Nanobody variants against a Flavobacteriaceae thioesterase superfamily protein

The surface this nanobody covers on its target, a thioesterase superfamily protein from Flavobacteriaceae, consists mostly of beta strands. It offers hydrophobic side chains, accessible backbone groups and several lysines. Every structure and binding outcome here is computed rather than measured.

Target sequence: MGTFKLELKLRIDWGDLDMYRHVNNLSFMRFMQSGRVNLWEATGLHKMYAEKNKGAMLVATHCDFKKALYYPGSAIVKTRIAEVGNKSFKIEHHIFDDQNQLCALGNDVSVFYDFSENKTLPIPEDLREILSRY

Starting nanobody: QWQLVESGGGLVQAGGSLRLSCTASGFTVSKDVIGWYRQTAGNEREWVAFILGDDFKAYADSVKGRFTISRDNAKNTVYLQMNSLKPEDTAVYYCAARYPGAIDLSWGQGTPVTVSS

Backbone model:
Amino acid sequence: MGTFKLELKLRIDWGDLDMYRHVNNLSFMRFMQSGRVNLWEATGLHKMYAEKNKGAMLVATHCDFKKALYYPGSAIVKTRIAEVGNKSFKIEHHIFDDQNQLCALGNDVSVFYDFSENKTLPIPEDLREILSRY
Amino acid sequence: QWQLVESGGGLVQAGGSLRLSCTASGFTVSKDVIGWYRQTAGNEREWVAFILGDDFKAYADSVKGRFTISRDNAKNTVYLQMNSLKPEDTAVYYCAARYPGAIDLSWGQGTPVTVSS
């Protein structure tokens, strides 16, 4: 297993909580989205979309909840590339509390996609090299 | 505005097969991301399979080799062929859809599948 090169510290807000003062499941999905966007920015996928209308498209996502998160506190989202296929790649998110306890495991499948032609594309070799670093 | 209608669920013996259907309106199976989630009792929904307009297909590891996703563009319908069913496949199966690049999923009402031992 590789290390996590990307990390975000996100503040937990009152709107993130359920009635028992636990972070609700929708907020975990929002934290994963922030991790994905951070990865897209780090790898240049967001610029490829803006300039060429080609980029990462989320196909599937899953979150396995391990431990509750509480207010006040932070969600620490660590994100990495778990696997790179020909047209697709898998992303892992580990979400921790302030005590560095694992609270959730997230997994995504994304494809490299042409939004103008609505088709998947092979991952270019230069992008593949960049993805291998995360 | 949009609608996702699942059918084909039911009771089946272990080792048996079922075919689920999801007929869409407001989404287009030749363009949009459409597929299946399932939910077992006491757990969160987990993704099962998705199909893209160019026939790119993705499967969860737990169903790979046993389940096949396909579509019929003329009927605007996505199918999930479930073979070699196990009791662990017992769940409510939901059709799920989104436009390419969108974040939020749209959900059908679900179709229950029970696999008896």
């Amino acid at each position: 297993m590789g290390t996590f090169k990307l990390e975000l510290k996100l503040r937990i807000d009152w709107g993130d909580l359920d009635m028992y003062r636990h972070v609700n499941n929708l907020s975990f999905m929002r934290f994963m989205q922030s991790g994905r966007v951070n990865l897209w920015e780090a790898t240049g996928l967001h610029k490829m979309y803006a300039e060429k209308n080609k980029g990462a498209m989320l196909v599937a996502t899953h979150c396995d909840f391990k431990k509750a998160l509480y207010y006040p506190g932070s969600a620490i989202v660590k994100t990495r590339i778990a696997e790179v296929g020909n047209k697709s790649f898998k992303i892992e998110h580990h979400i921790f509390d302030d005590q560095n306890q694992l609270c959730a495991l997230g997994n995504d499948v994304s494809v490299f996609y042409d939004f103008s032609e609505n088709k998947t594309l092979p991952i270019p070799e230069d992008l593949r090299e960049i993805l291998s670093r995360y | 505005q949009w609608q996702l209608v699942e059918s084909g669920g039911g009771l089946v013996q272990a080792g048996g097969s079922l075919r689920l259907s999801c007929t869409a309106s407001g989404f287009t199976v030749s363009k949009d991301v459409i597929g299946w989630y399932r939910q077992t009792a006491g757990n969160e929904r987990e993704w099962v399979a998705f199909i893209l307009g160019d026939d790119f297909k993705a499967y969860a590891d737990s169903v790979k080799g046993r389940f096949t996703i396909s579509r019929d563009n003329a009927k605007n319908t996505v199918y999930l062929q479930m073979n070699s069913l196990k009791p662990e496949d017992t769940a409510v199966y939901y059709c799920a859809a989104r436009y390419p690049g969108a974040i939020d999923l749209s959900w059908g009402q679900g179709t229950p599948v029970t696999v008896s031992s």

Residues are numbered sequentially along each chain, not by an antibody scheme. Each candidate is made from the baseline, the best design so far, and compared with it. The starting nanobody is the first baseline.

Is Ala58→Ile, in the binder's CDR2, an improvement over the baseline? Yes, it is predicted to bind better. Alanine only grazes target Val59, whereas isoleucine rests against both Val59 and Val109. The larger branched side chain probably fills space beside these hydrophobic residues. Binder Glu46 also gains contact with target His62. This candidate becomes the baseline.

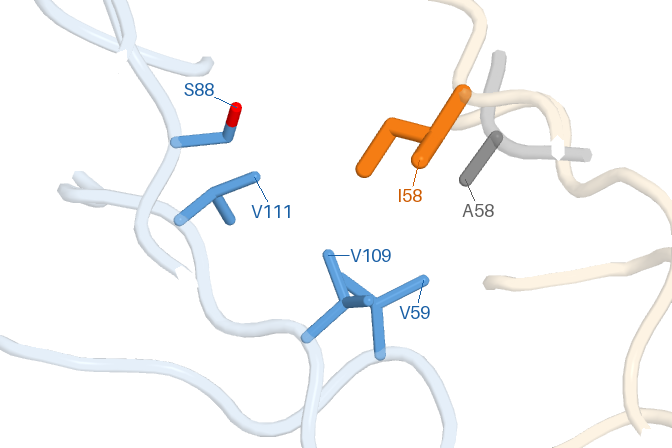
Ala58→Ile is shown with target Val59, Ser88, Val109 and Val111, with the old side chain gray, the new one orange and target residues blue. Dashes in these pictures mark polar contacts in a single prediction; only those that persist from model to model count as bonds in the text.

What is the binding consequence of Pro100→Gly in CDR3? Predicted binding is essentially unaltered. Proline lies against target Tyr113, while glycine makes no lasting contact. Binder Arg98 loses its hydrogen bond to the backbone of target Val59, and the backbone of binder Trp47 gains one to target His62. These changes may offset each other, or each may matter little. The baseline keeps proline.

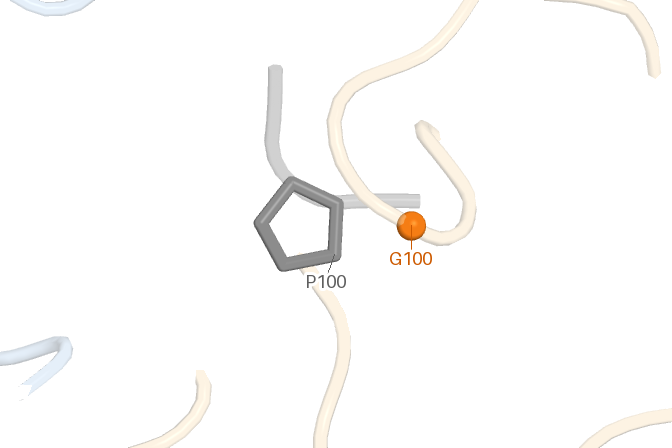
Pro100→Gly is shown with the old binder laid onto the new pose and no target residue close enough to draw.

Does Ile58→Trp in CDR2 weaken binding? Yes, predicted binding is far weaker. Isoleucine sits against target Val59 and Val109, but the tryptophan candidate cannot be placed reliably, so its contacts are unknown. A plausible reading is that this site rewards more hydrophobic bulk than alanine offers yet cannot house a large, rigid indole ring. Isoleucine stays.

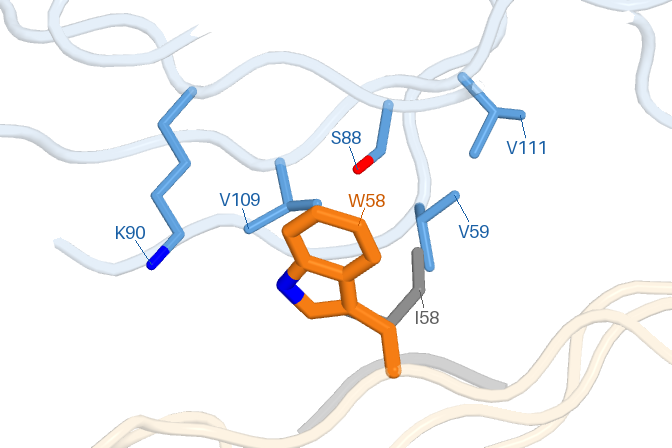
Ile58→Trp is laid onto the earlier design's pose beside target Val59, Ser88, Lys90, Val109 and Val111.

Does Gly53→Pro in CDR2 improve on the baseline? Yes, modelled binding improves. Glycine has no steady partner, and proline only brushes target Tyr113 and Asn118. Meanwhile, binder Phe56 loses contact with target Ser88, as does binder Pro100 with target Tyr113. The contacts hardly explain the gain, but proline restricts the backbone and may hold the loop in a suitable shape. Pro53 joins Ile58 in the baseline.

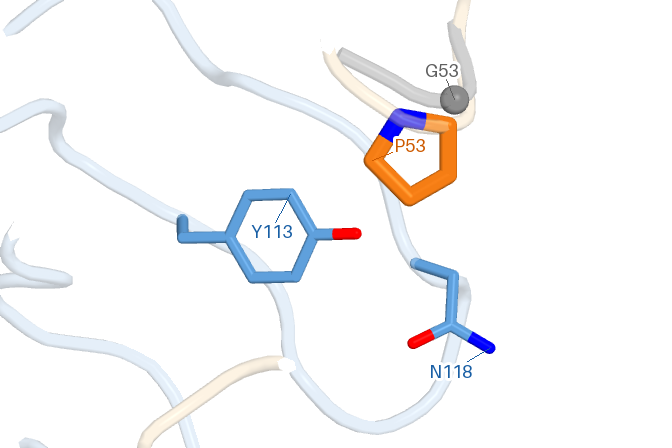
Gly53→Pro is shown with target Tyr113 and Asn118.

What does Ile103→Ser in CDR3 do to binding? It leaves predicted binding about the same. Isoleucine leans on target Gln33, which the smaller, polar serine scarcely reaches. A hydrophobic contact with this polar residue apparently contributes little. The mutation is not carried forward.

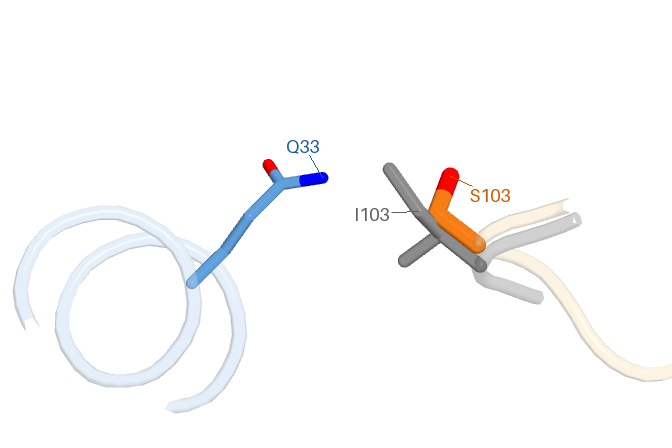
Ile103→Ser is shown with target Gln33.

Is binding weakened by Arg98→Lys in CDR3? Yes, it is predicted to be weaker. Arginine hydrogen-bonds to the backbone of target Leu58 and Val59 and lies against that leucine. Lysine keeps the packing but loses the bonds, while binder Val33 gains contact with target Val59. Since both side chains are positive, the shape and bonding geometry of arginine's flat guanidinium group probably matter more than charge alone. Arginine stays.

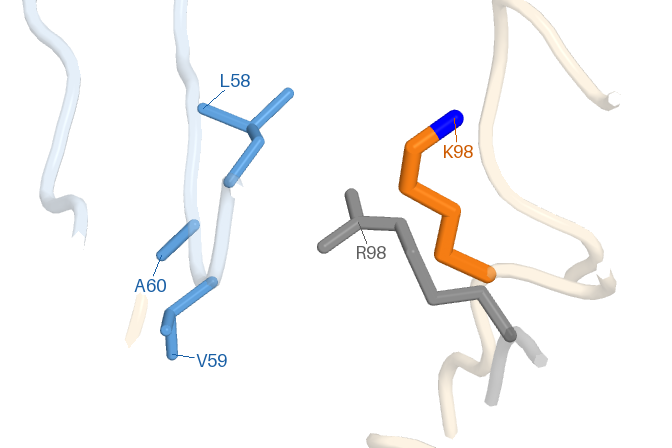
Arg98→Lys is shown with target Leu58, Val59 and Ala60.

Is Arg98→Tyr, at the same position, an improvement over the baseline? No, it is a large step backward in predicted binding. Like arginine, tyrosine hydrogen-bonds to the backbone of target Leu58 and Val59, although its packing moves from the leucine to the valine. Binder Pro100 also gains contact with target Met57. These contacts do not explain the drop. Taken with the lysine result, it suggests that the site prefers arginine's combination of charge, reach and hydrogen bonding. The baseline is unchanged.

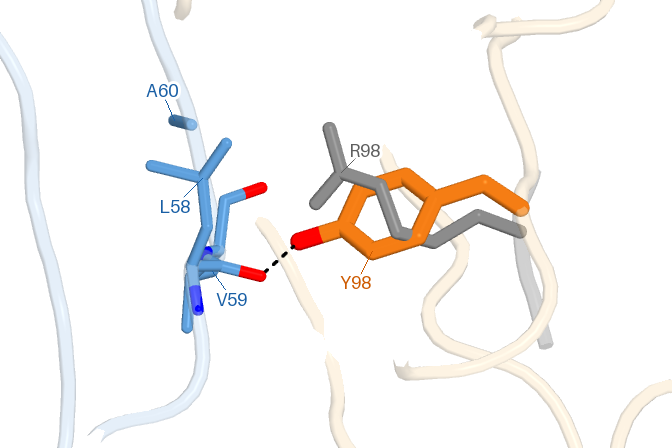
Arg98→Tyr is shown with target Leu58, Val59 and Ala60.

What follows from combining Val33→Leu in CDR1 with Asp54→Tyr in CDR2? Predicted binding is greatly reduced. In the baseline, binder Val33 touches target Met57, while Asp54 fits against target Lys119 and Thr120 and hydrogen-bonds to the threonine's backbone and side chain. The candidate yields no trustworthy pose. A bulky ring could disrupt those short polar links, and leucine could crowd its neighbors, but neither mutation is tested alone. Both are set aside.

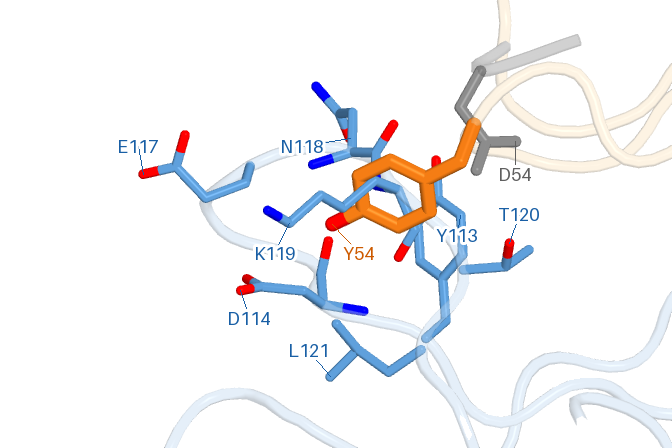
Asp54→Tyr is laid onto the earlier design's pose near target residues including Tyr113, Asn118, Lys119 and Thr120.

Do Asp54→Leu and Phe56→Arg, both in CDR2, weaken binding? Yes, modelled binding is far weaker, and the nanobody adopts a different pose. Leucine keeps none of the aspartate's contacts with target Lys119 and Thr120, and its side chain cannot form hydrogen bonds. Phenylalanine lies against target Lys87, Val111 and Thr120, whereas arginine forms a salt bridge with target Glu41. That new pairing seems a poor substitute for the original fit, though each mutation's share is unknown. Neither is kept.

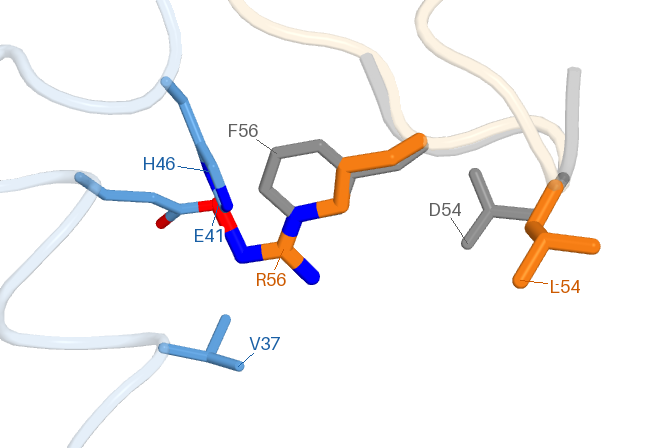
Phe56→Arg and Asp54→Leu are shown with target Val37, Glu41 and His46, with the old binder laid onto the new pose.

Does Pro53→Phe in CDR2 improve on the baseline? No, predicted binding is much worse. Proline's light touch on target Tyr113 and Asn118 gives way to firmer packing on Asn118, and binder Arg98 loses its hydrogen bond to the backbone of target Val59. Because proline outperforms both tiny glycine and bulky phenylalanine, loop shape probably counts for more here than contact area. Proline stays.

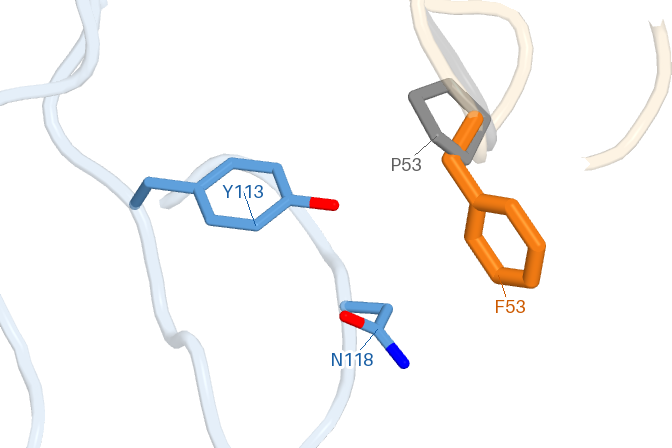
Pro53→Phe is shown with target Tyr113 and Asn118.

How does Leu52→Phe in CDR2 affect binding? Computed binding is sharply reduced. Leucine nestles among target Met57, Val59 and Val111. Phenylalanine keeps the valines, leaves Met57 and reaches target Tyr113 and Thr120, while the backbone of binder Lys31 gains a hydrogen bond to target Asn118. In the binder's framework, however, Tyr37 loses its hydrogen bond to the backbone of target Thr61, Glu44 parts from target Phe65, and Phe50 from target Ala60. The larger ring may act as a wedge that loosens the surrounding interface. Leucine stays.

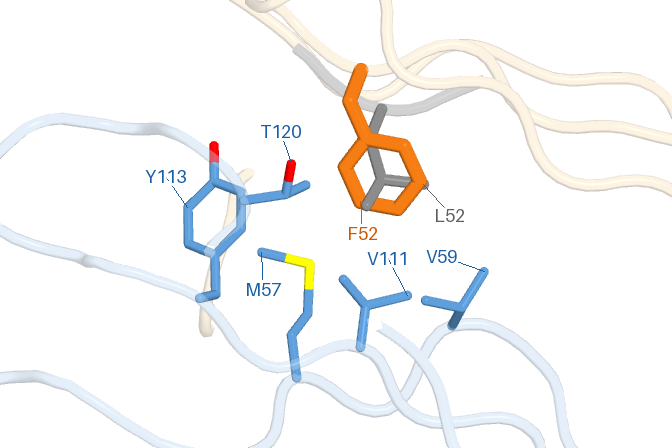
Leu52→Phe is shown with target Met57, Val59, Val111, Tyr113 and Thr120.

Does Gly101→Leu in CDR3 weaken binding? Yes, it does in the prediction. Glycine skims target Met57 and Phe115, but leucine finds no stable contact. Binder Arg98 loses its bond to the backbone of target Val59, and binder Asp61 comes near target Glu83, which is also negative. The loop may need glycine's small size or backbone freedom to sit well. The baseline keeps glycine.

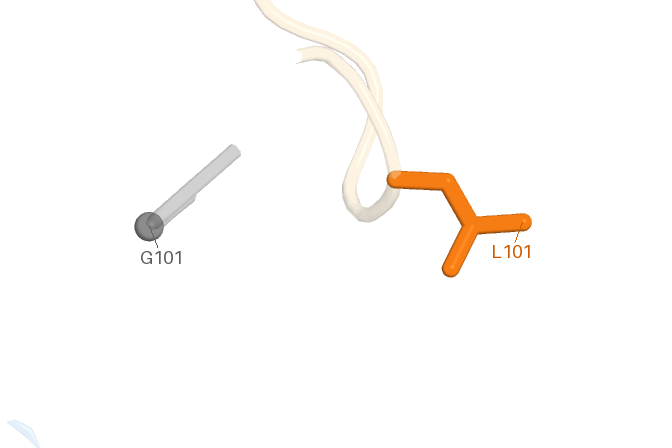
Gly101→Leu is shown with the old binder laid onto the new pose and no target residue close enough to draw.

Is Phe56→Asn in CDR2, together with Gly101→Ser in CDR3, an improvement? No, it is a large predicted setback, and the pose shifts. Of phenylalanine's target partners, Lys87, Val111 and Thr120, asparagine retains only Thr120. Serine loses glycine's faint contact with target Met57 and Phe115, and binder Ile58 leaves target Val109. Binder Val33 now meets target Val59, and binder Glu44 presses against the like-charged target Asp64. Lost aromatic packing and an altered CDR3 could both contribute. Neither mutation is kept.

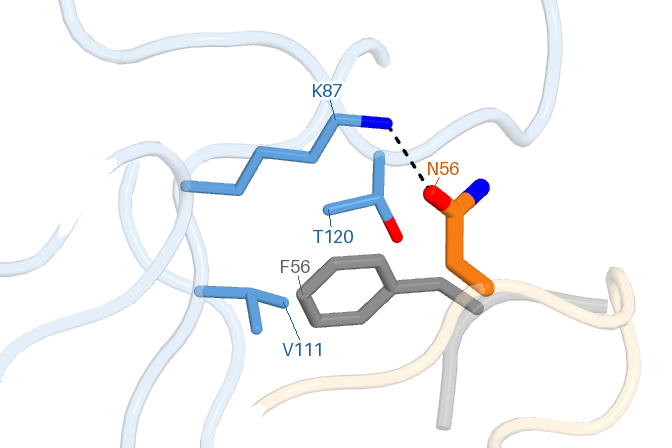
Phe56→Asn is shown with target Lys87, Val111 and Thr120.

What is the binding consequence of Asp32→Phe in CDR1 plus Leu105→Glu in CDR3? Predicted binding is enhanced. Neither position makes steady contact with the target before or after. Elsewhere, binder Phe56 regains target Ser88 and binder Pro100 regains target Tyr113, while binder Tyr37 loses its bond to the backbone of target Thr61 and binder Glu44 leaves target Phe65. The contacts give no clear explanation, so the effect may be indirect, and neither mutation can take sole credit. Both enter the baseline.

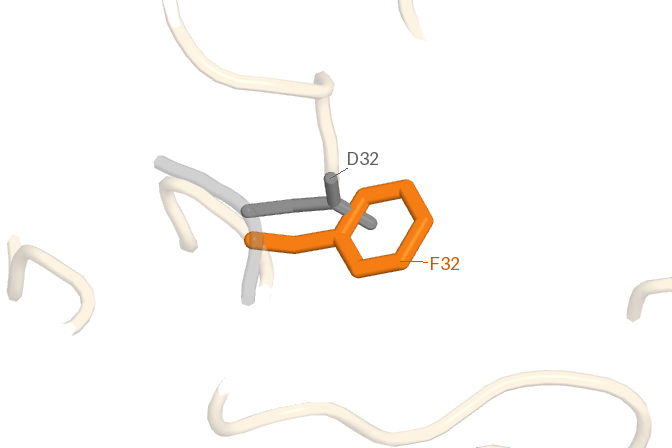
Asp32→Phe is shown with no target residue close enough to draw.

Do Asp54→Phe in CDR2 and Pro100→Ile in CDR3 weaken binding? Yes, binding is expected to be far weaker. In the baseline, binder Asp54 touches target Lys119 and hydrogen-bonds to target Thr120, while binder Pro100 rests on target Met57 and Tyr113. No dependable pose emerges for the candidate. The earlier tolerance of glycine at position 100 makes losing aspartate the likelier cause, although isoleucine could bring problems of its own. Neither mutation is kept.

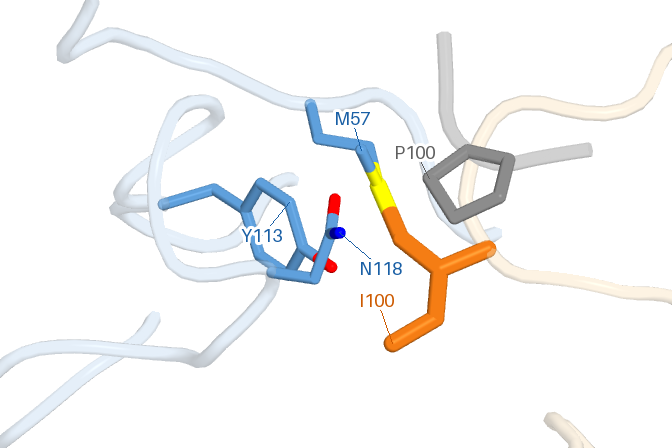
Pro100→Ile is laid onto the earlier design's pose beside target Met57, Tyr113 and Asn118.

The best design overall carries Ala58→Ile, Gly53→Pro, Asp32→Phe and Leu105→Glu. It is predicted to bind far better than the starting nanobody, and its interface is modelled with confidence.

Final sequence: QWQLVESGGGLVQAGGSLRLSCTASGFTVSKFVIGWYRQTAGNEREWVAFILPDDFKIYADSVKGRFTISRDNAKNTVYLQMNSLKPEDTAVYYCAARYPGAIDESWGQGTPVTVSS

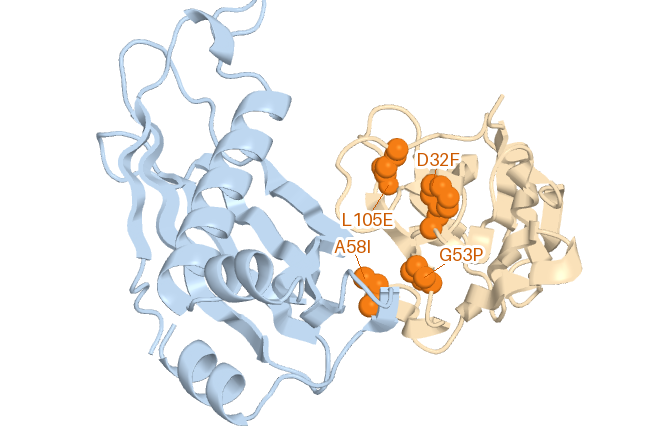
The whole final complex is shown with the target pale blue, the binder pale orange and the side chains that differ from the start as orange spheres.

Against this target, the predictions favor closely sized hydrophobic side chains over the strand surface formed by target Met57, Val59, Ala60, Val109 and Val111. Binder Leu52, Phe56 and Ile58 cover it, along with framework Trp47 and Phe50, which no candidate changes. Medium-sized aliphatic residues suit binder positions 52 and 58. Among polar contacts, the predictions favor binder Arg98 against the backbone of target Leu58 and Val59, and Asp54 against target Thr120. The case for binder Asp54 and Phe56 is less direct, because they are only ever replaced alongside another mutation.

The predictions also favor binder Pro53 and Gly101, probably for loop shape, and Phe32 with Glu105 as a pair, while glycine at 100 and serine at 103 are tolerated. They argue against large aromatic rings at binder positions 52, 53 and 58, against lysine or tyrosine at 98, and, more tentatively, against hydrophobic or aromatic residues at 54 and polar or charged ones at 56.